# Reading a nanobody interface through single swaps

The target is the bacterial UPF0235 protein GX595_14800, possibly a single domain of it: MAVHAEGTVLCLRLQPRARQTAVVGMVGERLKIAVQAPPVDGKANAELCRFLAEKAGVPRSAVCILQGETGRDKRVLVRGCDPATLRRHLGV

The starting binder is a nanobody: QVQLVETGGGLVQAGGSLRLSCAASGNISSIDDMGWFRQAPGKQRELVAAISRGGSTNYADSVKGRFTISRDNTKGSVYLQMNSLKPEDTAVYYCAAFIDGSGGTSRSYWGRGTQVTVSS

In silico complex, binder last:
Amino acid sequence: MAVHAEGTVLCLRLQPRARQTAVVGMVGERLKIAVQAPPVDGKANAELCRFLAEKAGVPRSAVCILQGETGRDKRVLVRGCDPATLRRHLGV
Amino acid sequence: QVQLVETGGGLVQAGGSLRLSCAASGNISSIDDMGWFRQAPGKQRELVAAISRGGSTNYADSVKGRFTISRDNTKGSVYLQMNSLKPEDTAVYYCAAFIDGSGGTSRSYWGRGTQVTVSS
């Protein structure tokens, strides 16, 4: 059984409380993503993962935070989408 | 390139313990994050625990307080100590490693998995 799928880890800087969820640009080696959600009770994280799943064309369950759950600097796994494809969908 | 081999799976009674090991070979010096994922029959693969090169950890809520991830960066090994096992922990457990690439992205590498079965 093929249980391996190409997956991408994004190195992110999260900006909560934005008017619209969107990719903002690069900040150093991190991709800055603004989210329309407050930075409380995992709401910003949930919106981030929803957005990434939508852009990658994968189920929400394929997106998970590897590191930085409580901070704004995060590493997020998106399964089922290779790095080149994900970058294209994000416009970067 | 990295290859990952999991060991330590098996059959255990509820309340018991198992320790999973994962050995990486190849370009191990480039590995940033490592982790354990699991997939039960009919369910999607889910994160169990992840650990950074610097030792920062993240756990699924369902395993907090019962499972402990640890890592030996020199050997390229990652371990999962699983205590107080429950039948719902039954799954194939996969080791994963993530190697940084360009542009703020990292490529993922996965092992073939090891079966853990917890009987009541």
């Amino acid at each position: 059984m093929a249980v391996h799928a190409e997956g991408t880890v994004l190195c992110l800087r999260l900006q909560p409380r934005a008017r619209q969820t969107a990719v903002v640009g690069m900040v150093g080696e991190r991709l800055k993503i603004a989210v329309q959600a407050p930075p409380v009770d995992g709401k910003a994280n949930a919106e981030l993962c929803r957005f990434l799943a939508e852009k990658a064309g994968v189920p929400r369950s394929a997106v998970c935070i590897l590191q930085g759950e409580t901070g704004r600097d995060k590493r997020v796994l998106v399964r089922g989408c290779d790095p080149a494809t994900l970058r294209r969908h994000l416009g970067v | 390139q990295v290859q990952l081999v999991e060991t330590g799976g098996g059959l255990v009674q509820a309340g018991g313990s198992l320790r999973l090991s994962c050995a990486a070979s190849g370009n191990i010096s480039s590995i940033d994050d490592m982790g354990w994922f699991r997939q039960a029959p009919g369910k999607q693969r889910e994160l169990v625990a992840a650990i950074s090169r610097g030792g920062s950890t993240n756990y699924a809520d369902s395993v907090k307080g019962r499972f402990t991830i640890s890592r030996d960066n020199t050997k390229g090994s990652v371990y999962l100590q699983m205590n107080s096992l429950k039948p719902e922990d039954t799954a194939v457990y996969y080791c994963a490693a993530f190697i940084d690439g360009s542009g703020g992205t990292s490529r993922s590498y996965w092992g073939r998995g090891t079966q853990v079965t917890v009987s009541s």

The site centres on target strands carrying Val9, Cys11, Leu66, Arg75 and Leu77, together with a helix carrying Arg87. The nanobody meets it with its three binding loops, CDR1 to CDR3, and part of its framework. Numbering is sequential along each chain, without an antibody scheme.

All structures and binding effects here are computational predictions, and none comes from experiment. Each variant makes one swap in the running best, initially the starting nanobody.

## The loops along the target strands

The first swap is Asp33 to Gly in CDR1, where the aspartate rests against target Arg75 and forms a salt bridge with it. This is predicted to impair binding severely. No reliable pose emerges, but glycine offers neither charge nor side-chain packing, a likely explanation.

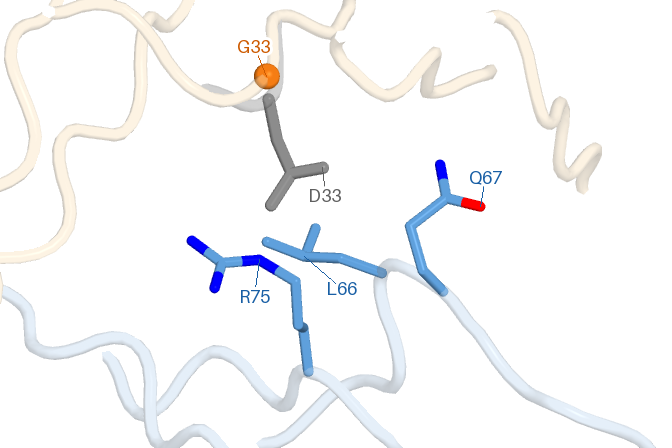
Asp33 to Gly is overlaid on the earlier pose, with the old side chain gray, the new residue orange, and target Leu66, Gln67 and Arg75 blue. Throughout, dashed lines are the polar contacts of just the one model drawn; the description keeps to bonds found in a majority of the models.

In CDR3, Ser106 pairs its backbone with target Val9, touches that residue and hydrogen-bonds to target Arg75. For Ser106 to Ala, the predicted effect is negative. The variant cannot be placed with confidence; the hydroxyl's bond to the arginine may help hold this loop.

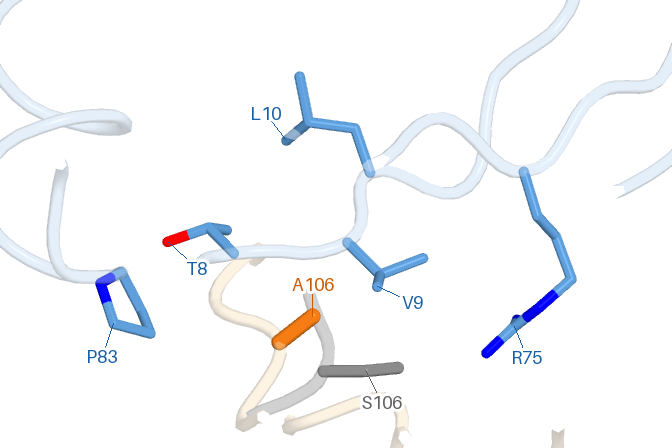
Ser106 to Ala is overlaid on the earlier pose near target Val9 and Arg75.

Asn58 to Tyr replaces a CDR2 residue that hydrogen-bonds to the backbone of target Ile65. The predicted effect is strongly negative, and the pose is uncertain. A bulky ring probably cannot reproduce the short polar contact of an amide.

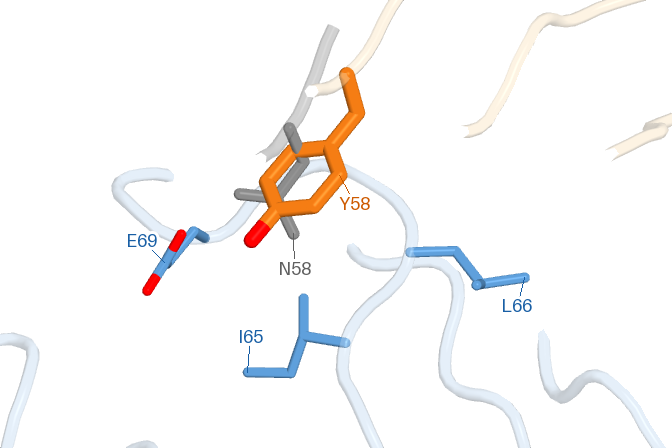
Asn58 to Tyr appears with target Ile65, Leu66 and Glu69.

Asp33 to Ser puts a small hydroxyl side chain where the salt bridge to target Arg75 forms. The swap is predicted to impair binding greatly. With no dependable pose, the inference is that polarity alone cannot replace the charge.

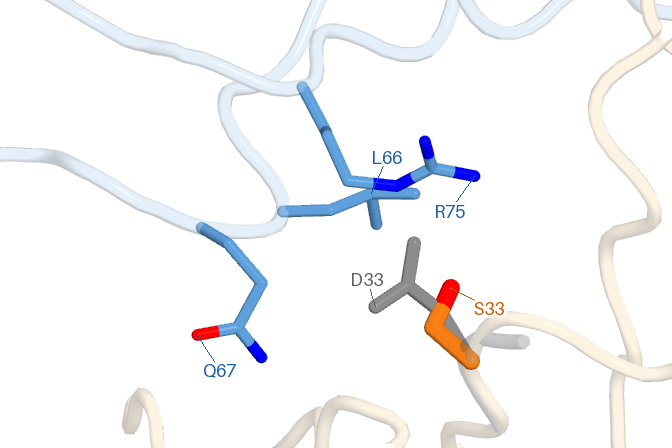
Asp33 to Ser is laid onto the earlier pose beside target Leu66, Gln67 and Arg75.

Gly104 to Arg alters a CDR3 residue whose backbone pairs with that of target Cys11. Its predicted effect is large and negative, leaving no trustworthy pose. The loop may need glycine's conformational freedom, or may lack room for a long, charged side chain.

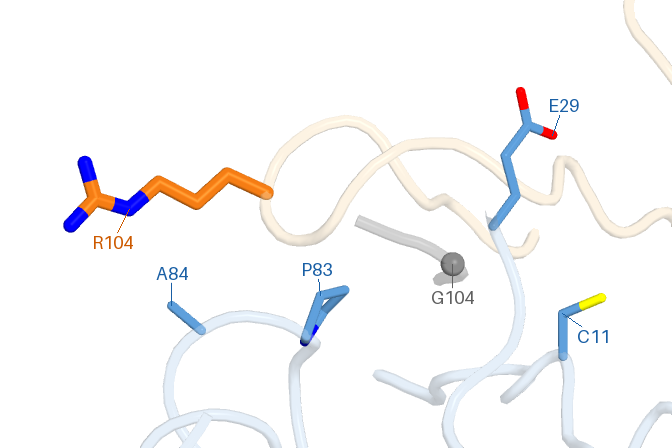
Gly104 to Arg is overlaid on the earlier pose near target Cys11, Glu29 and Pro83.

Asn58 to Glu exchanges the amide bonded to the target Ile65 backbone for a longer acid. This is predicted to impair binding sharply. The new contacts are unresolved, though glutamate's inability to donate a side-chain hydrogen bond could be responsible.

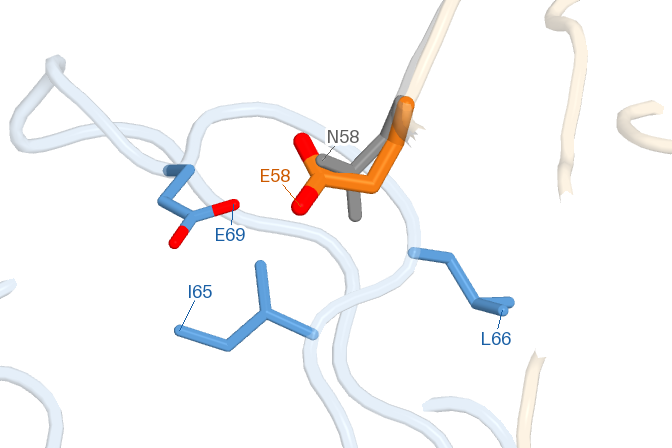
Asn58 to Glu is set on the earlier pose with target Ile65, Leu66 and Glu69.

Gly103 to Ser adds a side chain where the CDR3 backbone hydrogen-bonds to target Arg87. The predicted effect is strongly negative. No convincing pose is found; perhaps the loop bends here in a way that glycine adopts most easily.

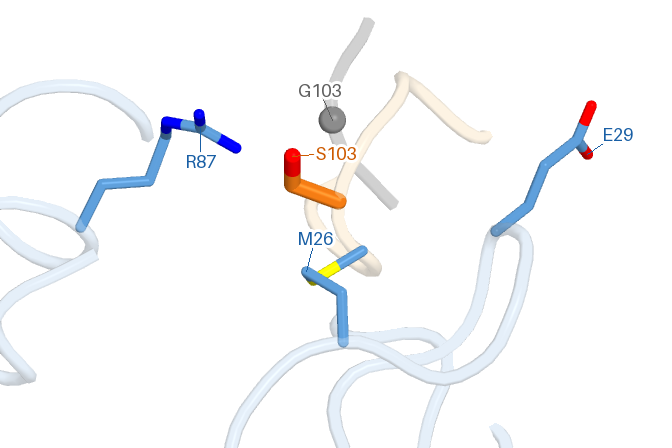
Gly103 to Ser is overlaid on the earlier pose among target Met26, Glu29 and Arg87.

Asp33 to Asn keeps the approximate shape of the residue facing target Arg75 while removing its charge. The swap is predicted to impair binding severely, again without a reliable pose. Since glycine, serine and asparagine all fare poorly, the negative charge seems to be what matters.

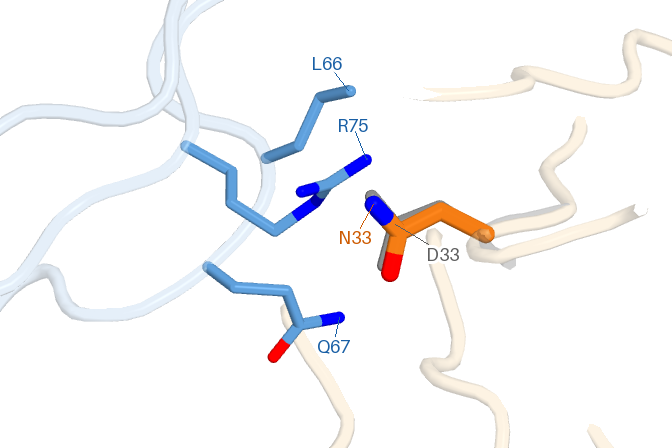
Asp33 to Asn is laid onto the earlier pose near target Leu66, Gln67 and Arg75.

## CDR3 against the strands and helix

Ser108 to Tyr enlarges a residue that hydrogen-bonds to the backbone of target Gly7. Here the predicted effect is negative. The placement is uncertain, but a ring may be too large so close to the target's main chain.

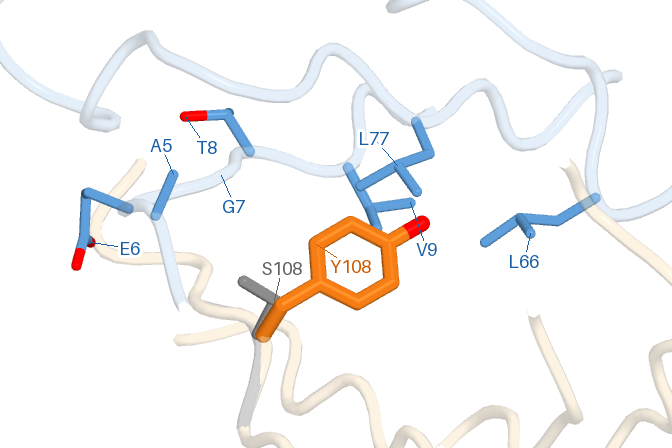
Ser108 to Tyr is overlaid on the earlier pose near target Glu6, Gly7 and Leu77.

Phe98 lies against target Val9, Leu66 and Leu77, and Phe98 to Tyr adds a hydroxyl to its ring. That is predicted to impair binding greatly. No firm pose shows why, although burying a hydroxyl among hydrophobic side chains without a bonding partner would plausibly be costly.

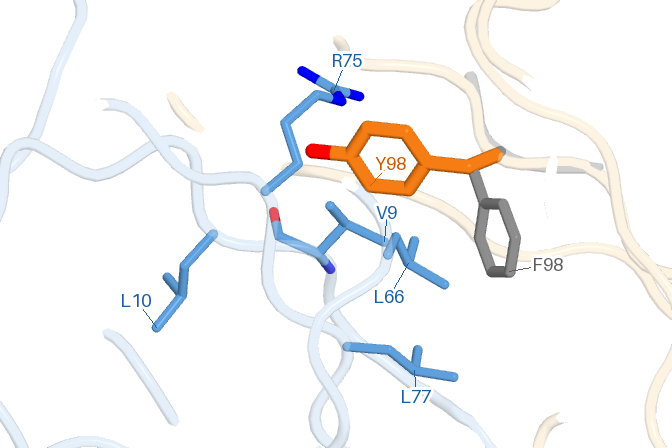
Phe98 to Tyr is set on the earlier pose among target Val9, Leu66 and Leu77.

Ser106 to Asp places an acid at the position contacting target Val9 and Arg75. The predicted effect is negative, with no well-defined pose. A nearby arginine does not guarantee a salt bridge, and the carboxylate may instead disturb the backbone pairing beside the valine.

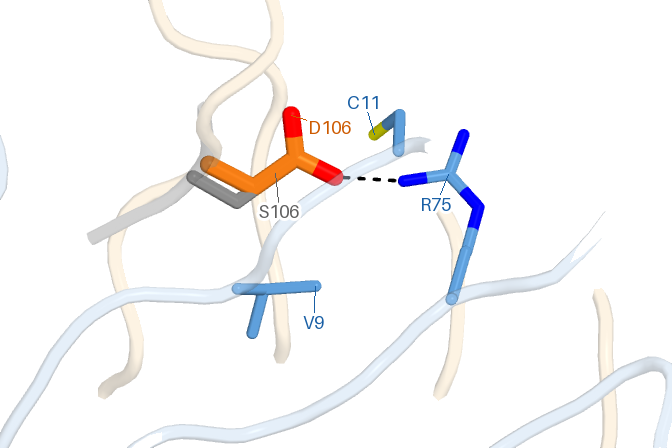
Ser106 to Asp appears with target Val9, Cys11 and Arg75.

Thr105 to Phe puts an aromatic ring in place of a small side chain touching target Thr8 and Arg87. This is predicted to improve binding greatly, and the variant becomes the running best. Phe105 keeps those neighbours and also reaches target Leu10, Leu86, Leu90 and Val92. Covering this hydrophobic patch, apparently beyond threonine's reach, likely explains the gain.

Elsewhere, binder Asn58 now packs against target Leu66, and binder Arg107 against target Pro83. Binder Gln44 loses its hydrogen bond to target Ser61, while binder Ser106 gives up its packing with target Val9 and its bond to target Arg75.

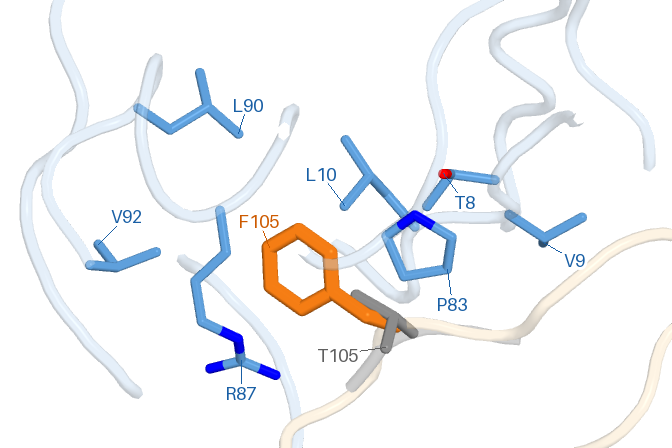
Thr105 to Phe is shown with target Thr8, Leu10, Arg87, Leu90 and Val92.

## CDR3 around the target's N-terminal segment

With Phe105 in place, Arg107 to Lys changes a residue that forms a salt bridge with target Glu6 and touches target Pro83. Predicted binding is essentially unchanged, so the running best keeps arginine. Lysine retains the proline contact without the salt bridge, suggesting that this bridge contributes little.

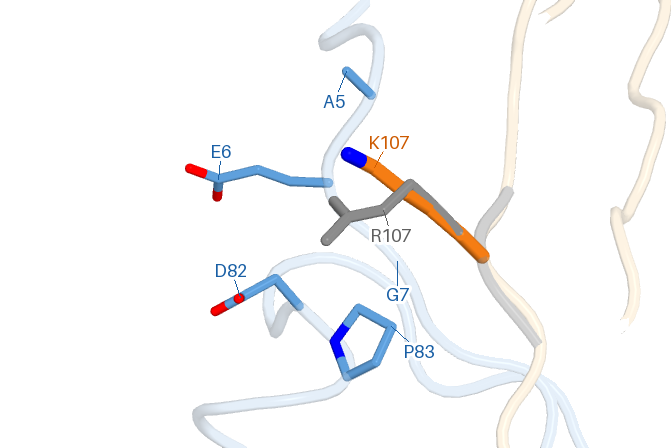
Arg107 to Lys appears near target Glu6, Asp82 and Pro83.

Ser108 to Ala removes a hydroxyl from a residue that sits against target Gly7 and bonds to its backbone through both main chain and side chain. The predicted effect is positive, and Ala108 joins Phe105 in the running best. Alanine stays against target Gly7 and extends the backbone pairing to target Glu6. A compact side chain may let the strands lie closer, consistent with the earlier tyrosine result.

Binder Gln1, Gly103 and Arg107 also gain contacts with target Val3, Glu29 and Ala5, respectively. Binder Gln44 and Phe98 stop touching target Ser61 and Leu77, and the salt bridge from Arg107 to target Glu6 disappears.

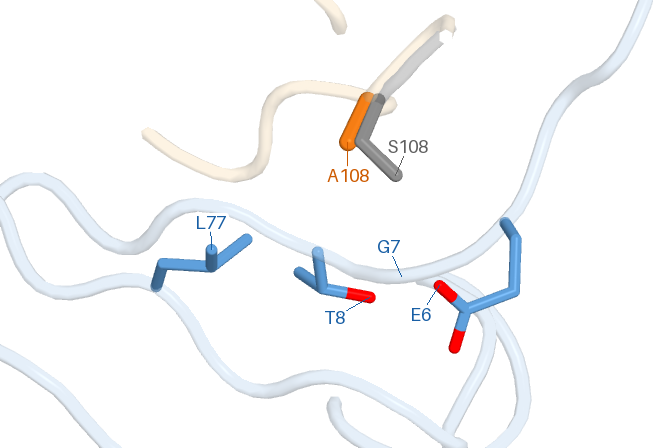
Ser108 to Ala is shown with target Glu6, Gly7, Thr8 and Leu77.

Ser106 to Ala returns on this running best, where the serine's only contact is backbone pairing with target Val9. The predicted effect is about neutral, and serine stays. Alanine preserves the pairing. The same swap is unfavorable in the starting design, probably because serine there still bonds to target Arg75: a swap's effect depends on its surroundings.

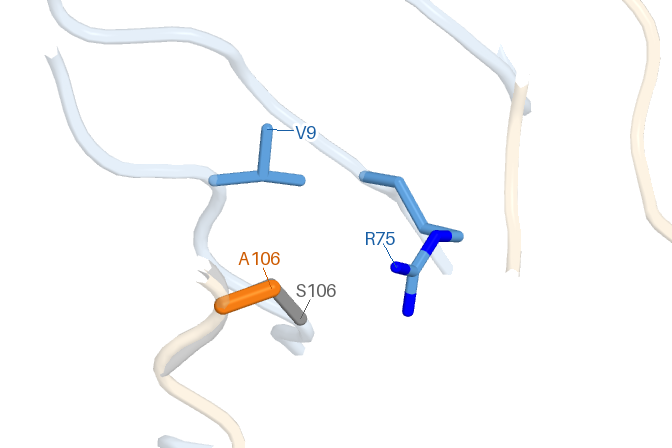
Ser106 to Ala appears beside target Val9 and Arg75.

Phe105 to Tyr adds a hydroxyl to the ring lying among target Leu10, Leu86, Arg87, Leu90 and Val92. This is predicted to impair binding severely, so phenylalanine stays. The modelled nanobody shifts, placing Tyr105 against target Gly42, Asn45, Ala46, Cys49, Ile65 and Glu69, with a hydrogen bond to the glutamate. The original hydrophobic patch probably accommodates the hydroxyl poorly, and the new contacts do not appear to compensate.

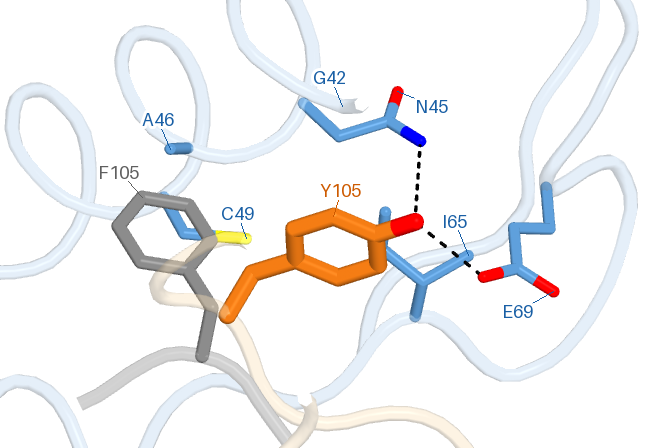
Phe105 to Tyr is shown near target Asn45, Cys49, Ile65 and Glu69, with the old binder laid onto the new pose.

## The whole interface

The best design overall carries Thr105 to Phe and Ser108 to Ala. Together they are predicted to improve binding greatly over the start, with a confidently modelled interface.

Its sequence is: QVQLVETGGGLVQAGGSLRLSCAASGNISSIDDMGWFRQAPGKQRELVAAISRGGSTNYADSVKGRFTISRDNTKGSVYLQMNSLKPEDTAVYYCAAFIDGSGGFSRAYWGRGTQVTVSS

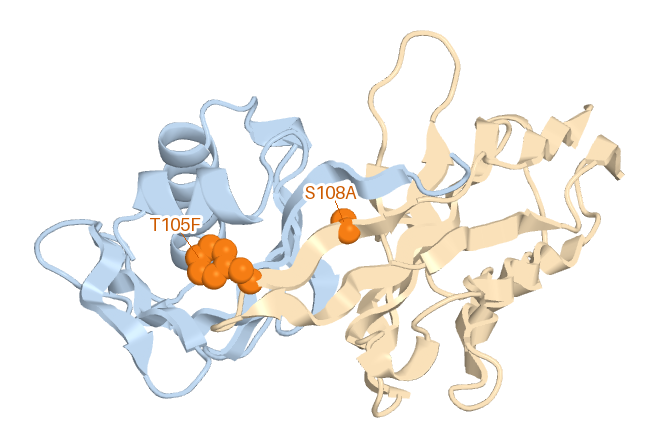
The final complex shows the target in pale blue and the binder in pale orange, with the changed side chains, Phe105 and Ala108, as orange spheres.

The predictions favor a CDR3 whose backbone pairs with target Glu6, Gly7, Val9 and Cys11, while binder Phe105 covers the hydrophobic patch between strand and helix. Binder Phe98 supplies another nonpolar ring against target Val9 and Leu66. Small residues suit the surrounding loop, with glycine at 103 and 104 and alanine at 108. Outside CDR3, the predictions favor Asp33 opposite target Arg75 and the short amide of Asn58 against the target backbone.

The swaps to avoid are those that neutralize binder position 33, put tyrosine or glutamate at 58, give either glycine a side chain, or introduce tyrosine at 98 or 105. Aspartate at 106 and tyrosine at 108 are also disfavored in the starting design. In the improved designs, lysine at 107 and alanine at 106 are each tolerated, with no predicted gain.